# A nanobody against a Lentisphaera CoA-binding domain

The starting design is a nanobody that sits across a short helix and the adjoining loops of a CoA-binding domain-containing protein from Lentisphaera.

Target sequence: MKTTLIIGATPRPSSYANKAMLELEEHGHKTLLYNPLGRAIDDRKIHTEIAQISEPVDTITLYVRPARLQPIVEELIALKPKRIIFNPGTEDADIMQSFKDSEIEALEACTLVMLRTGQY

Starting nanobody: QVQLQESGGGLVQPGGSLRLSCAASGRISSNAVFSWFRQAPGKEREFVATAYRSSGTTFYADSVQGRFTVSRDNAKNTVYLQMNSLKPEDTAVYYCAIYNPPSSEELTEYWGQGTQVTVSS

This is the structural model for those sequences.
């Protein structure tokens, strides 16, 4: 079980972030949800500030573009996750280097594919 | 729609090497992910290795780590599996699969027909 923070959680069923949330849970992982807009996803808790997250985070999975990620990079580093997954469309070489410099594994991968292939 | 063709299987002695190829045709996403799986007789299909088309990211099953290497030729939409130090337990039909991740709303997977690898003295 890997407690996973989803950056860009959304109620839209067609979004990859929503699909990843559901498949992570189906594979027995605890999900923590972050979106500054705070739109409800059924009865799930949505964090609108990274500081609201008080439990250990193993993995961060990104579903936001680099411009929206940049302001929270230092807060995410402070969570000290083991790894952070840059899903396609979220990659940025400088942001990825900031995580690597803090000894956090930065992966360019697809969370859904990792789950479906048993590599999560 | 995508079609996959595996090749390079055969009979080899323990300790030998083989190189498998998986050629993809059709519309291949720039974010495509190629995976190798294998299935031995009477066993469930198991993961072997993954190569991302657009990045250097690779994953290997523990049973093949250090012995198998996946590589890609994006111009030919082809992925390779170099298998070294082969053991009898590597005997299986090897399958290639492709996943087209998030540039579309749906993650679509396609499978090849498989190629037989037999490791026997």
């Amino acid at each position: 079980m890997k407690t996973t923070l989803i950056i860009g959680a959304t109620p839209r069923p067609s979004s990859y972030a929503n699909k990843a949330m559901l498949e992570l849970e189906e594979h027995g992982h605890k999900t923590l949800l972050y979106n500054p807009l705070g739109r409800a996803i059924d009865d799930r808790k949505i964090h609108t500030e990274i500081a609201q997250i008080s439990e250990p985070v193993d993995t961060i999975t990104l579903y936001v573009r680099p411009a929206r990620l940049q302001p929270i990079v230092e807060e995410l580093i402070a969570l000290k996750p083991k790894r952070i997954i840059f899903n396609p469309g979220t990659e940025d070489a400088d942001i990825m280097q900031s995580f690597k410099d803090s000894e956090i594994e930065a992966l360019e991968a697809c969370t859904l594919v990792m789950l479906r292939t048993g590599q999560y | 729609q995508v079609q996959l063709q595996e090749s390079g299987g055969g009979l080899v002695q323990p300790g030998g090497s083989l190189r498998l190829s998986c050629a993809a045709s059709g519309r291949i996403s720039s974010n495509a992910v190629f995976s190798w799986f294998r299935q031995a007789p009477g066993k469930e299909r198991e993961f072997v290795a993954t190569a991302y088309r657009s990045s250097g990211t690779t994953f290997y099953a523990d049973s093949v780590q250090g012995r198998f290497t996946v590589s890609r030729d994006n111009a030919k939409n082809t992925v390779y599996l170099q298998m070294n130090s082969l053991k009898p337990e590597d005997t299986a039909v090897y399958y290639c699969a492709i996943y087209n991740p998030p540039s579309s709303e749906e993650l679509t997977e396609y499978w090849g027909q498989g190629t037989q690898v037999t490791v026997s003295s």

Numbering runs sequentially along each chain, not by an antibody scheme. All structures and changes in binding here come from computation, not measurement.

The binder's Val33, Tyr99 and Leu107, with framework residues Phe37 and Phe47, cover the target helix from Leu112 to Thr117. CDR2 lies along the target's Glu108 to Cys110, and CDR3 reaches its Tyr16 and Lys19. Each mutant is compared with the parent, the best design up to that point.

## Phe59 in CDR2 and Asn100 in CDR3

The first mutant has isoleucine in place of the binder's Phe59, which rests against the target's Met114 and Gln119. Its predicted affinity comes out behind the parent's. No reliable pose emerges, but a branched aliphatic side chain probably cannot supply the ring's broad, flat surface.

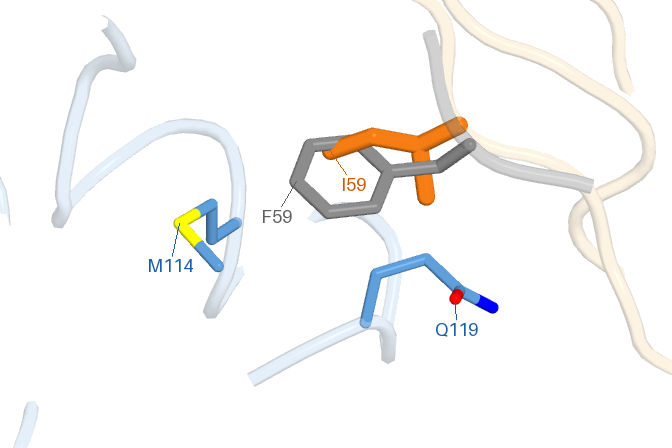
Isoleucine (orange) in place of Phe59 (gray), with the target's Met114 and Gln119 in blue. Throughout, dashed lines are the polar contacts of just the one model drawn; the text follows the consensus of the predictions, so the two can differ.

Next comes valine in place of the binder's Asn100, which has no lasting contact with the target. Under this substitution, computed affinity holds steady. Valine makes no lasting contact either, and the parent stays.

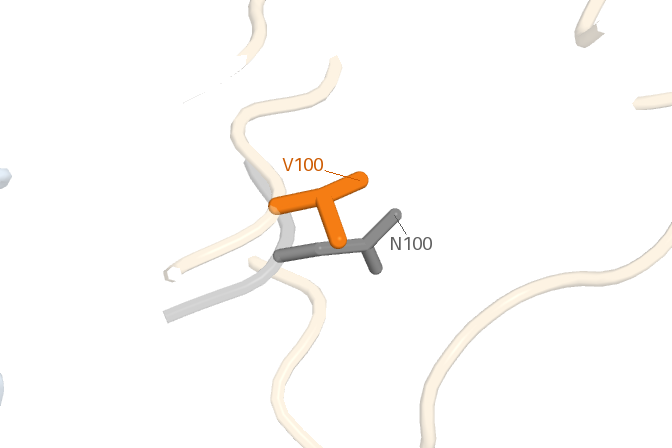
Valine in place of Asn100, with no target residue near enough to draw.

Tyrosine in place of Phe59 adds a hydroxyl to the ring that meets the target's Met114 and Gln119. The mutant is predicted to bind far less avidly, and its placement is uncertain. The hydroxyl may crowd the site or be buried without a partner; aromatic character alone seems insufficient.

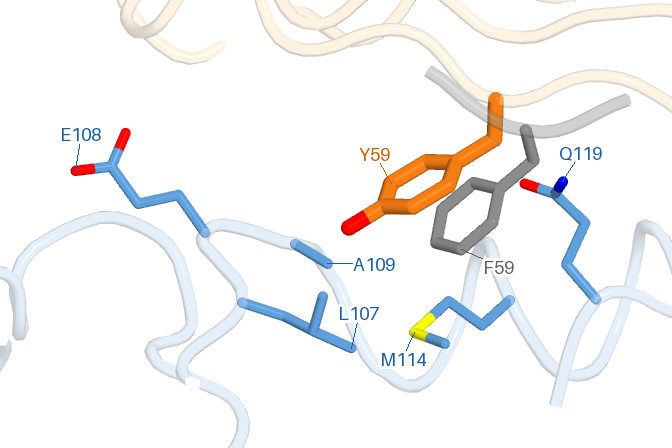
Tyrosine in place of Phe59, near the target's Leu107, Ala109, Met114 and Gln119.

## The CDR3 loop and its neighbors

This mutant pairs arginine in place of Ser55, which lies against the target's Glu108, with glycine in place of Glu106, which grazes the target's Tyr16 and Lys19. Modelled binding is about level, so neither is kept. Arg55 only brushes Glu108, forming no salt bridge despite the opposite charges, and Gly106 remains marginal. Elsewhere, Phe59 picks up the target's Leu107 and the binder's Ser103 gains a backbone hydrogen bond to Tyr16, with no net benefit.

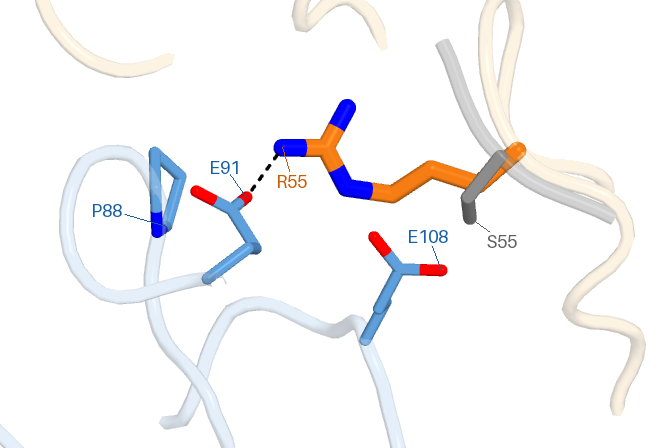
Arginine in place of Ser55, with the target's Pro88, Glu91 and Glu108.

Proline in place of Ser104, whose backbone hydrogen-bonds to the target's Tyr16, comes with aspartate in place of the lightly touching Glu106. Set against the parent, predicted affinity falls far behind, with no dependable pose. Proline restricts the backbone and lacks an amide hydrogen, so it may distort the loop, though the aspartate could also contribute.

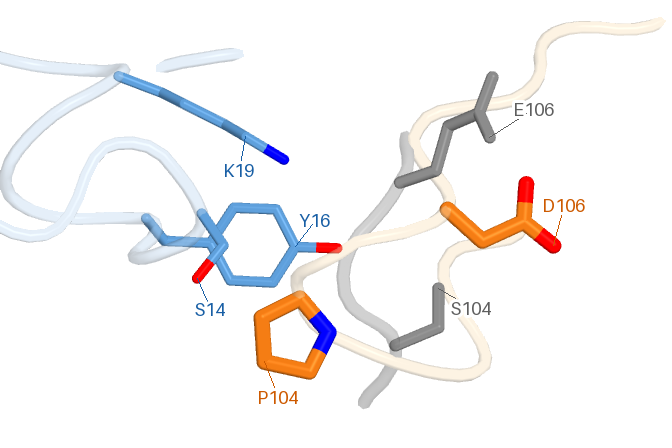
Proline in place of Ser104 and aspartate in place of Glu106, laid onto the parent's pose near the target's Ser14, Tyr16 and Lys19.

Arginine in place of Ser35, which just reaches the target's Thr117, accompanies valine in place of the binder's Leu107, which nestles against the target's Leu112, Val113 and Arg116. Computed affinity goes down sharply, and the complex is poorly defined. Arginine may not fit beneath the helix, or valine may be too short to reach it.

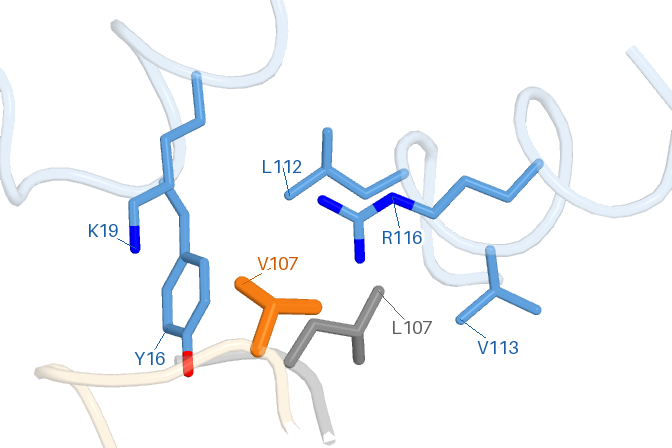
Valine in place of the binder's Leu107, near the target's Leu112, Val113 and Arg116.

Valine in place of Phe59 puts a small side chain opposite the target's Met114 and Gln119. This mutant is expected to bind far less avidly and has no trustworthy pose. Together with isoleucine and tyrosine, it suggests a site sensitive to both shape and polarity.

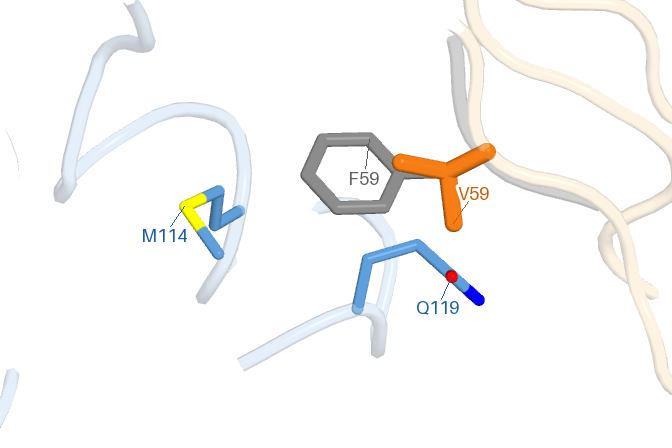
Valine in place of Phe59, laid onto the parent's pose beside the target's Met114 and Gln119.

Proline in place of the peripheral Glu106 is combined with isoleucine in place of Leu107, the binder's contact with the target's Leu112, Val113 and Arg116. Binding holds steady in the model, and the parent is retained. Pro106 grazes Lys19, while Ile107 keeps only Leu112. A hydrophobe of leucine's size seems acceptable, at least alongside this proline.

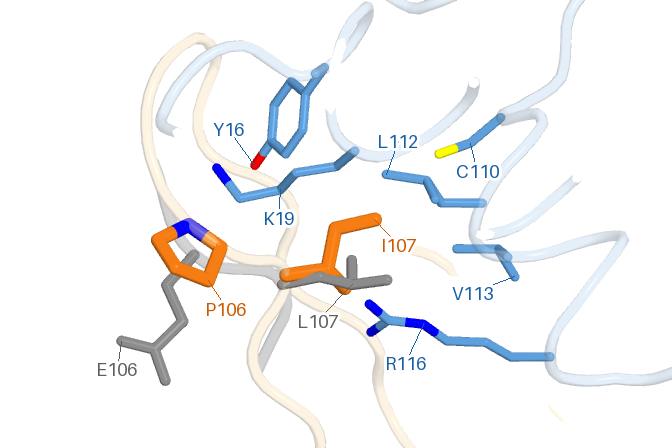
Isoleucine in place of Leu107 and proline in place of Glu106, near the target's Lys19, Leu112, Val113 and Arg116.

Aspartate in place of Asn100 adds a negative charge at a position with no persistent target contact. Its predicted affinity comes out ahead, and this mutant becomes the parent. Asp100 also stays clear of the target, so contacts do not explain the gain. An effect on loop shape or long-range electrostatics is possible.

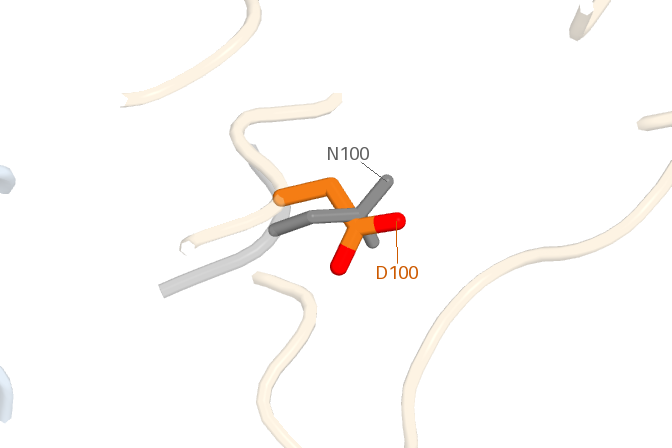
Aspartate in place of Asn100, with no target residue close enough to show.

## Tyr52 and the base of CDR3

The next mutant has glutamine in place of the binder's Tyr52, which lies on the target's Ala109 and Cys110 and hydrogen-bonds to the Cys110 backbone. Predicted affinity goes down steeply, and no convincing pose is found. Glutamine can form hydrogen bonds, but probably cannot reproduce the ring's packing and reach.

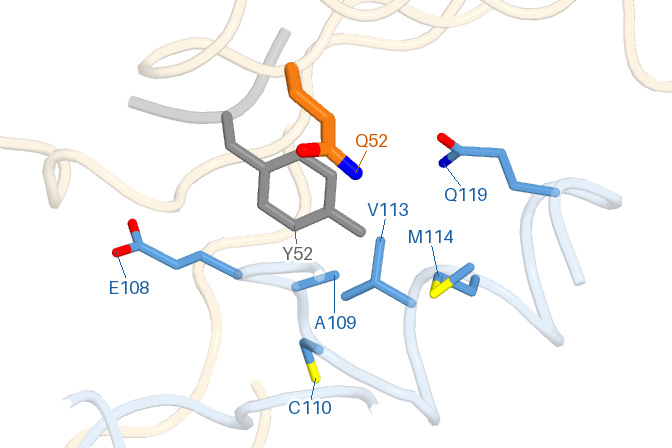
Glutamine in place of Tyr52, near the target's Glu108, Ala109 and Cys110.

Phenylalanine in place of Tyr99, which covers the target's Val113 and Thr117, joins arginine in place of Leu107, which meets the target's Leu112, Val113 and Arg116. The binder is predicted to bind much less avidly, with its position unresolved. Arginine would bring like charge toward Arg116 and polarity onto a hydrophobic patch, but the missing tyrosine hydroxyl may matter too.

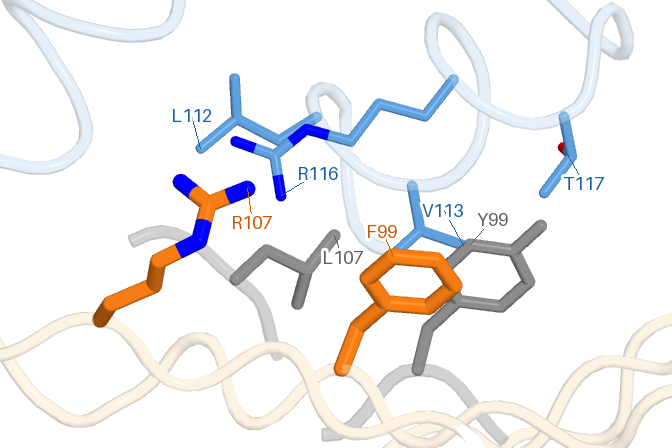
Phenylalanine in place of Tyr99 and arginine in place of Leu107, with the target's Leu112, Val113, Arg116 and Thr117.

Arginine in place of Pro101, which in this parent only skims the target's Tyr16, comes with alanine in place of the helix-facing Leu107. Modelled binding drops a long way, leaving no clear pose. Alanine gives up most of leucine's packing surface, and arginine adds charge in a largely nonpolar neighborhood; either could be responsible.

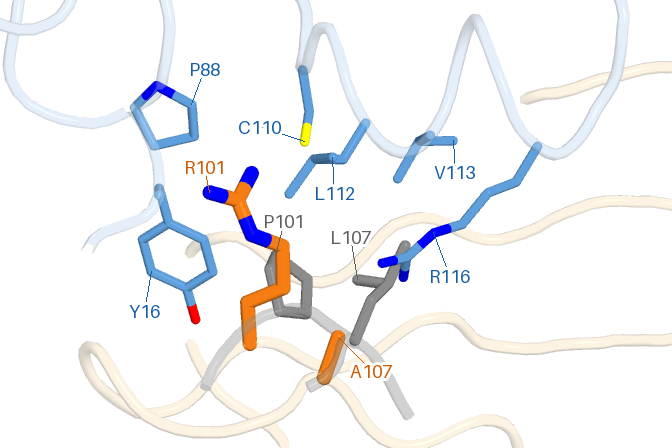
Alanine in place of Leu107 and arginine in place of Pro101, near the target's Tyr16, Cys110, Leu112 and Val113.

Arginine in place of Tyr52 offers the target's Ala109 and Cys110 a long, charged side chain. Computed affinity comes out far behind the parent's, without a settled pose. As with glutamine, a flexible polar group appears a poor substitute for a rigid ring that both packs and hydrogen-bonds.

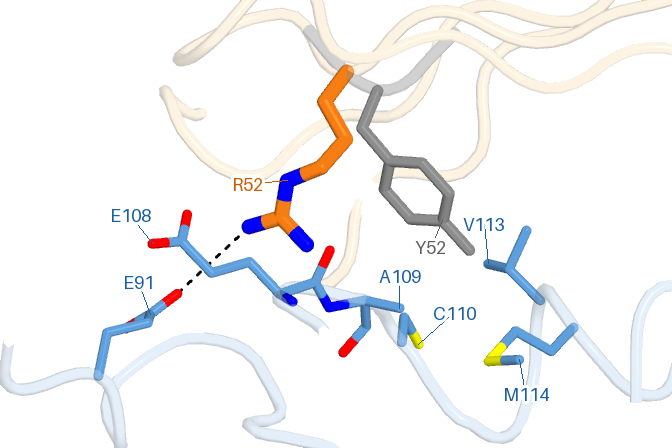
Arginine in place of Tyr52, near the target's Glu91, Glu108, Ala109 and Cys110.

## Around the target's Tyr16 and Pro88

Here the substitution is threonine in place of the binder's Pro102, whose backbone hydrogen-bonds to the target's Tyr16. Predicted affinity goes up, and Thr102 joins Asp100 in the new parent. The same hydrogen bond persists, so the contacts offer no explanation. Removing the proline ring may let the loop settle more comfortably.

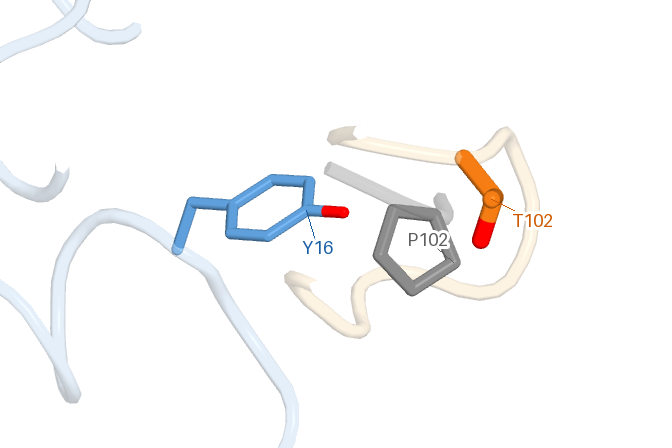
Threonine in place of Pro102, beside the target's Tyr16.

Serine in place of Tyr99, the ring on the target's Val113 and Thr117, is paired with valine in place of Thr102, the backbone partner of the target's Tyr16. The mutant is expected to bind far less avidly and cannot be placed reliably. Losing the ring plausibly uncovers the helix, although valine's share is unknown.

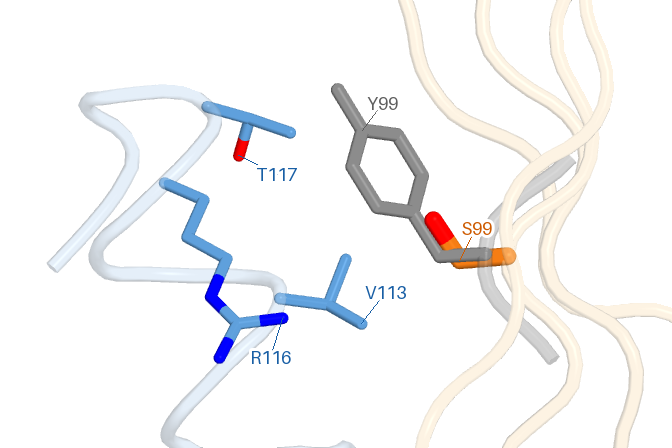
Serine in place of Tyr99, facing the target's Val113, Arg116 and Thr117.

Tryptophan in place of Asn31, which touches the target's Pro88, comes with leucine in place of Pro101, which skims the target's Tyr16. Binding rises substantially in the model, and both are kept. Trp31 spreads over Pro88 and Gly89, while Leu101 presses against Tyr16 and Cys110. The binder's Glu105 shifts from the target's Ser14 to Ser15 and hydrogen-bonds to the Tyr16 backbone, and the binder's Leu107 loses Val113. Larger hydrophobic side chains probably fill underused space, but their separate contributions are unknown.

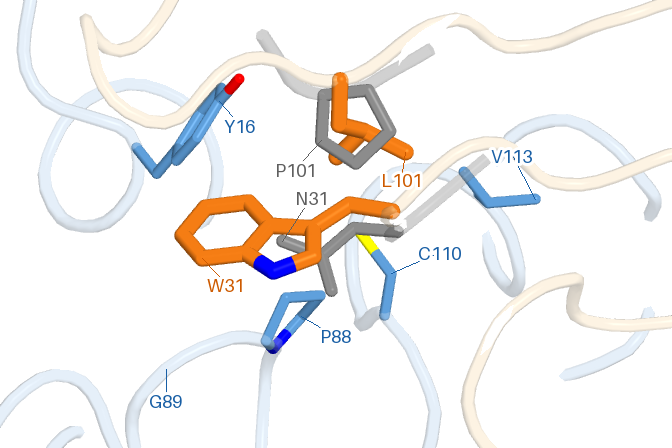
Tryptophan in place of Asn31 and leucine in place of Pro101, with the target's Tyr16, Pro88, Gly89 and Cys110.

## The resulting complex

The best design carries Trp31, Asp100, Leu101 and Thr102. It is predicted to bind far better than the starting nanobody, with a confidently modelled interface.

Final nanobody: QVQLQESGGGLVQPGGSLRLSCAASGRISSWAVFSWFRQAPGKEREFVATAYRSSGTTFYADSVQGRFTVSRDNAKNTVYLQMNSLKPEDTAVYYCAIYDLTSSEELTEYWGQGTQVTVSS

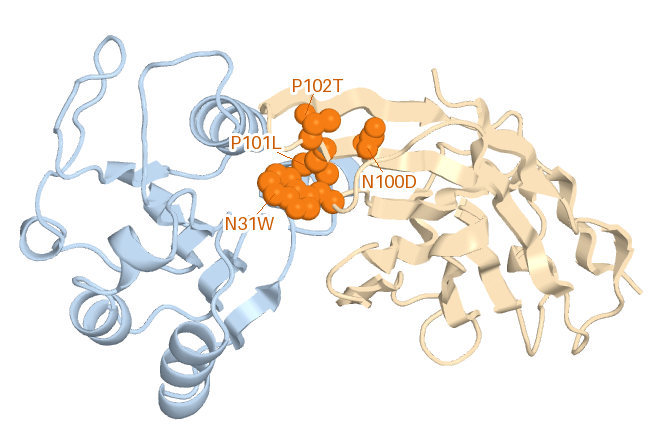
The whole final complex, with the target pale blue, the binder pale orange and the side chains that differ from the start as orange spheres.

## What this target wants

The predictions favor broad hydrophobic cover of the target's helix and the stretch before it. The clearest preferences are phenylalanine at binder position 59, against Met114 and Gln119, and tyrosine at 52, against Ala109 and Cys110. The binder's Val33, Phe37, Phe47 and Tyr99, with a leucine-sized hydrophobe at 107, complete that cover.

Beside it, the models favor tryptophan at 31 with leucine at 101, reaching the target's Pro88, Gly89, Tyr16 and Cys110. Aspartate at 100 and threonine at 102 each help, perhaps indirectly. Polar contacts line the rim: the binder's Ser55 and Thr57 hydrogen-bond to the target's Glu108 backbone, and the CDR3 backbone to its Tyr16. The binder's Glu105 and Glu109 form salt bridges with the target's Arg12 and Arg116, respectively.

The predictions argue against smaller aliphatic side chains or an added hydroxyl at binder position 59, and flexible polar ones at 52. On weaker evidence from paired substitutions, they also disfavor replacing Tyr99, shrinking or charging 107, arginine at 35 or 101, and proline at 104.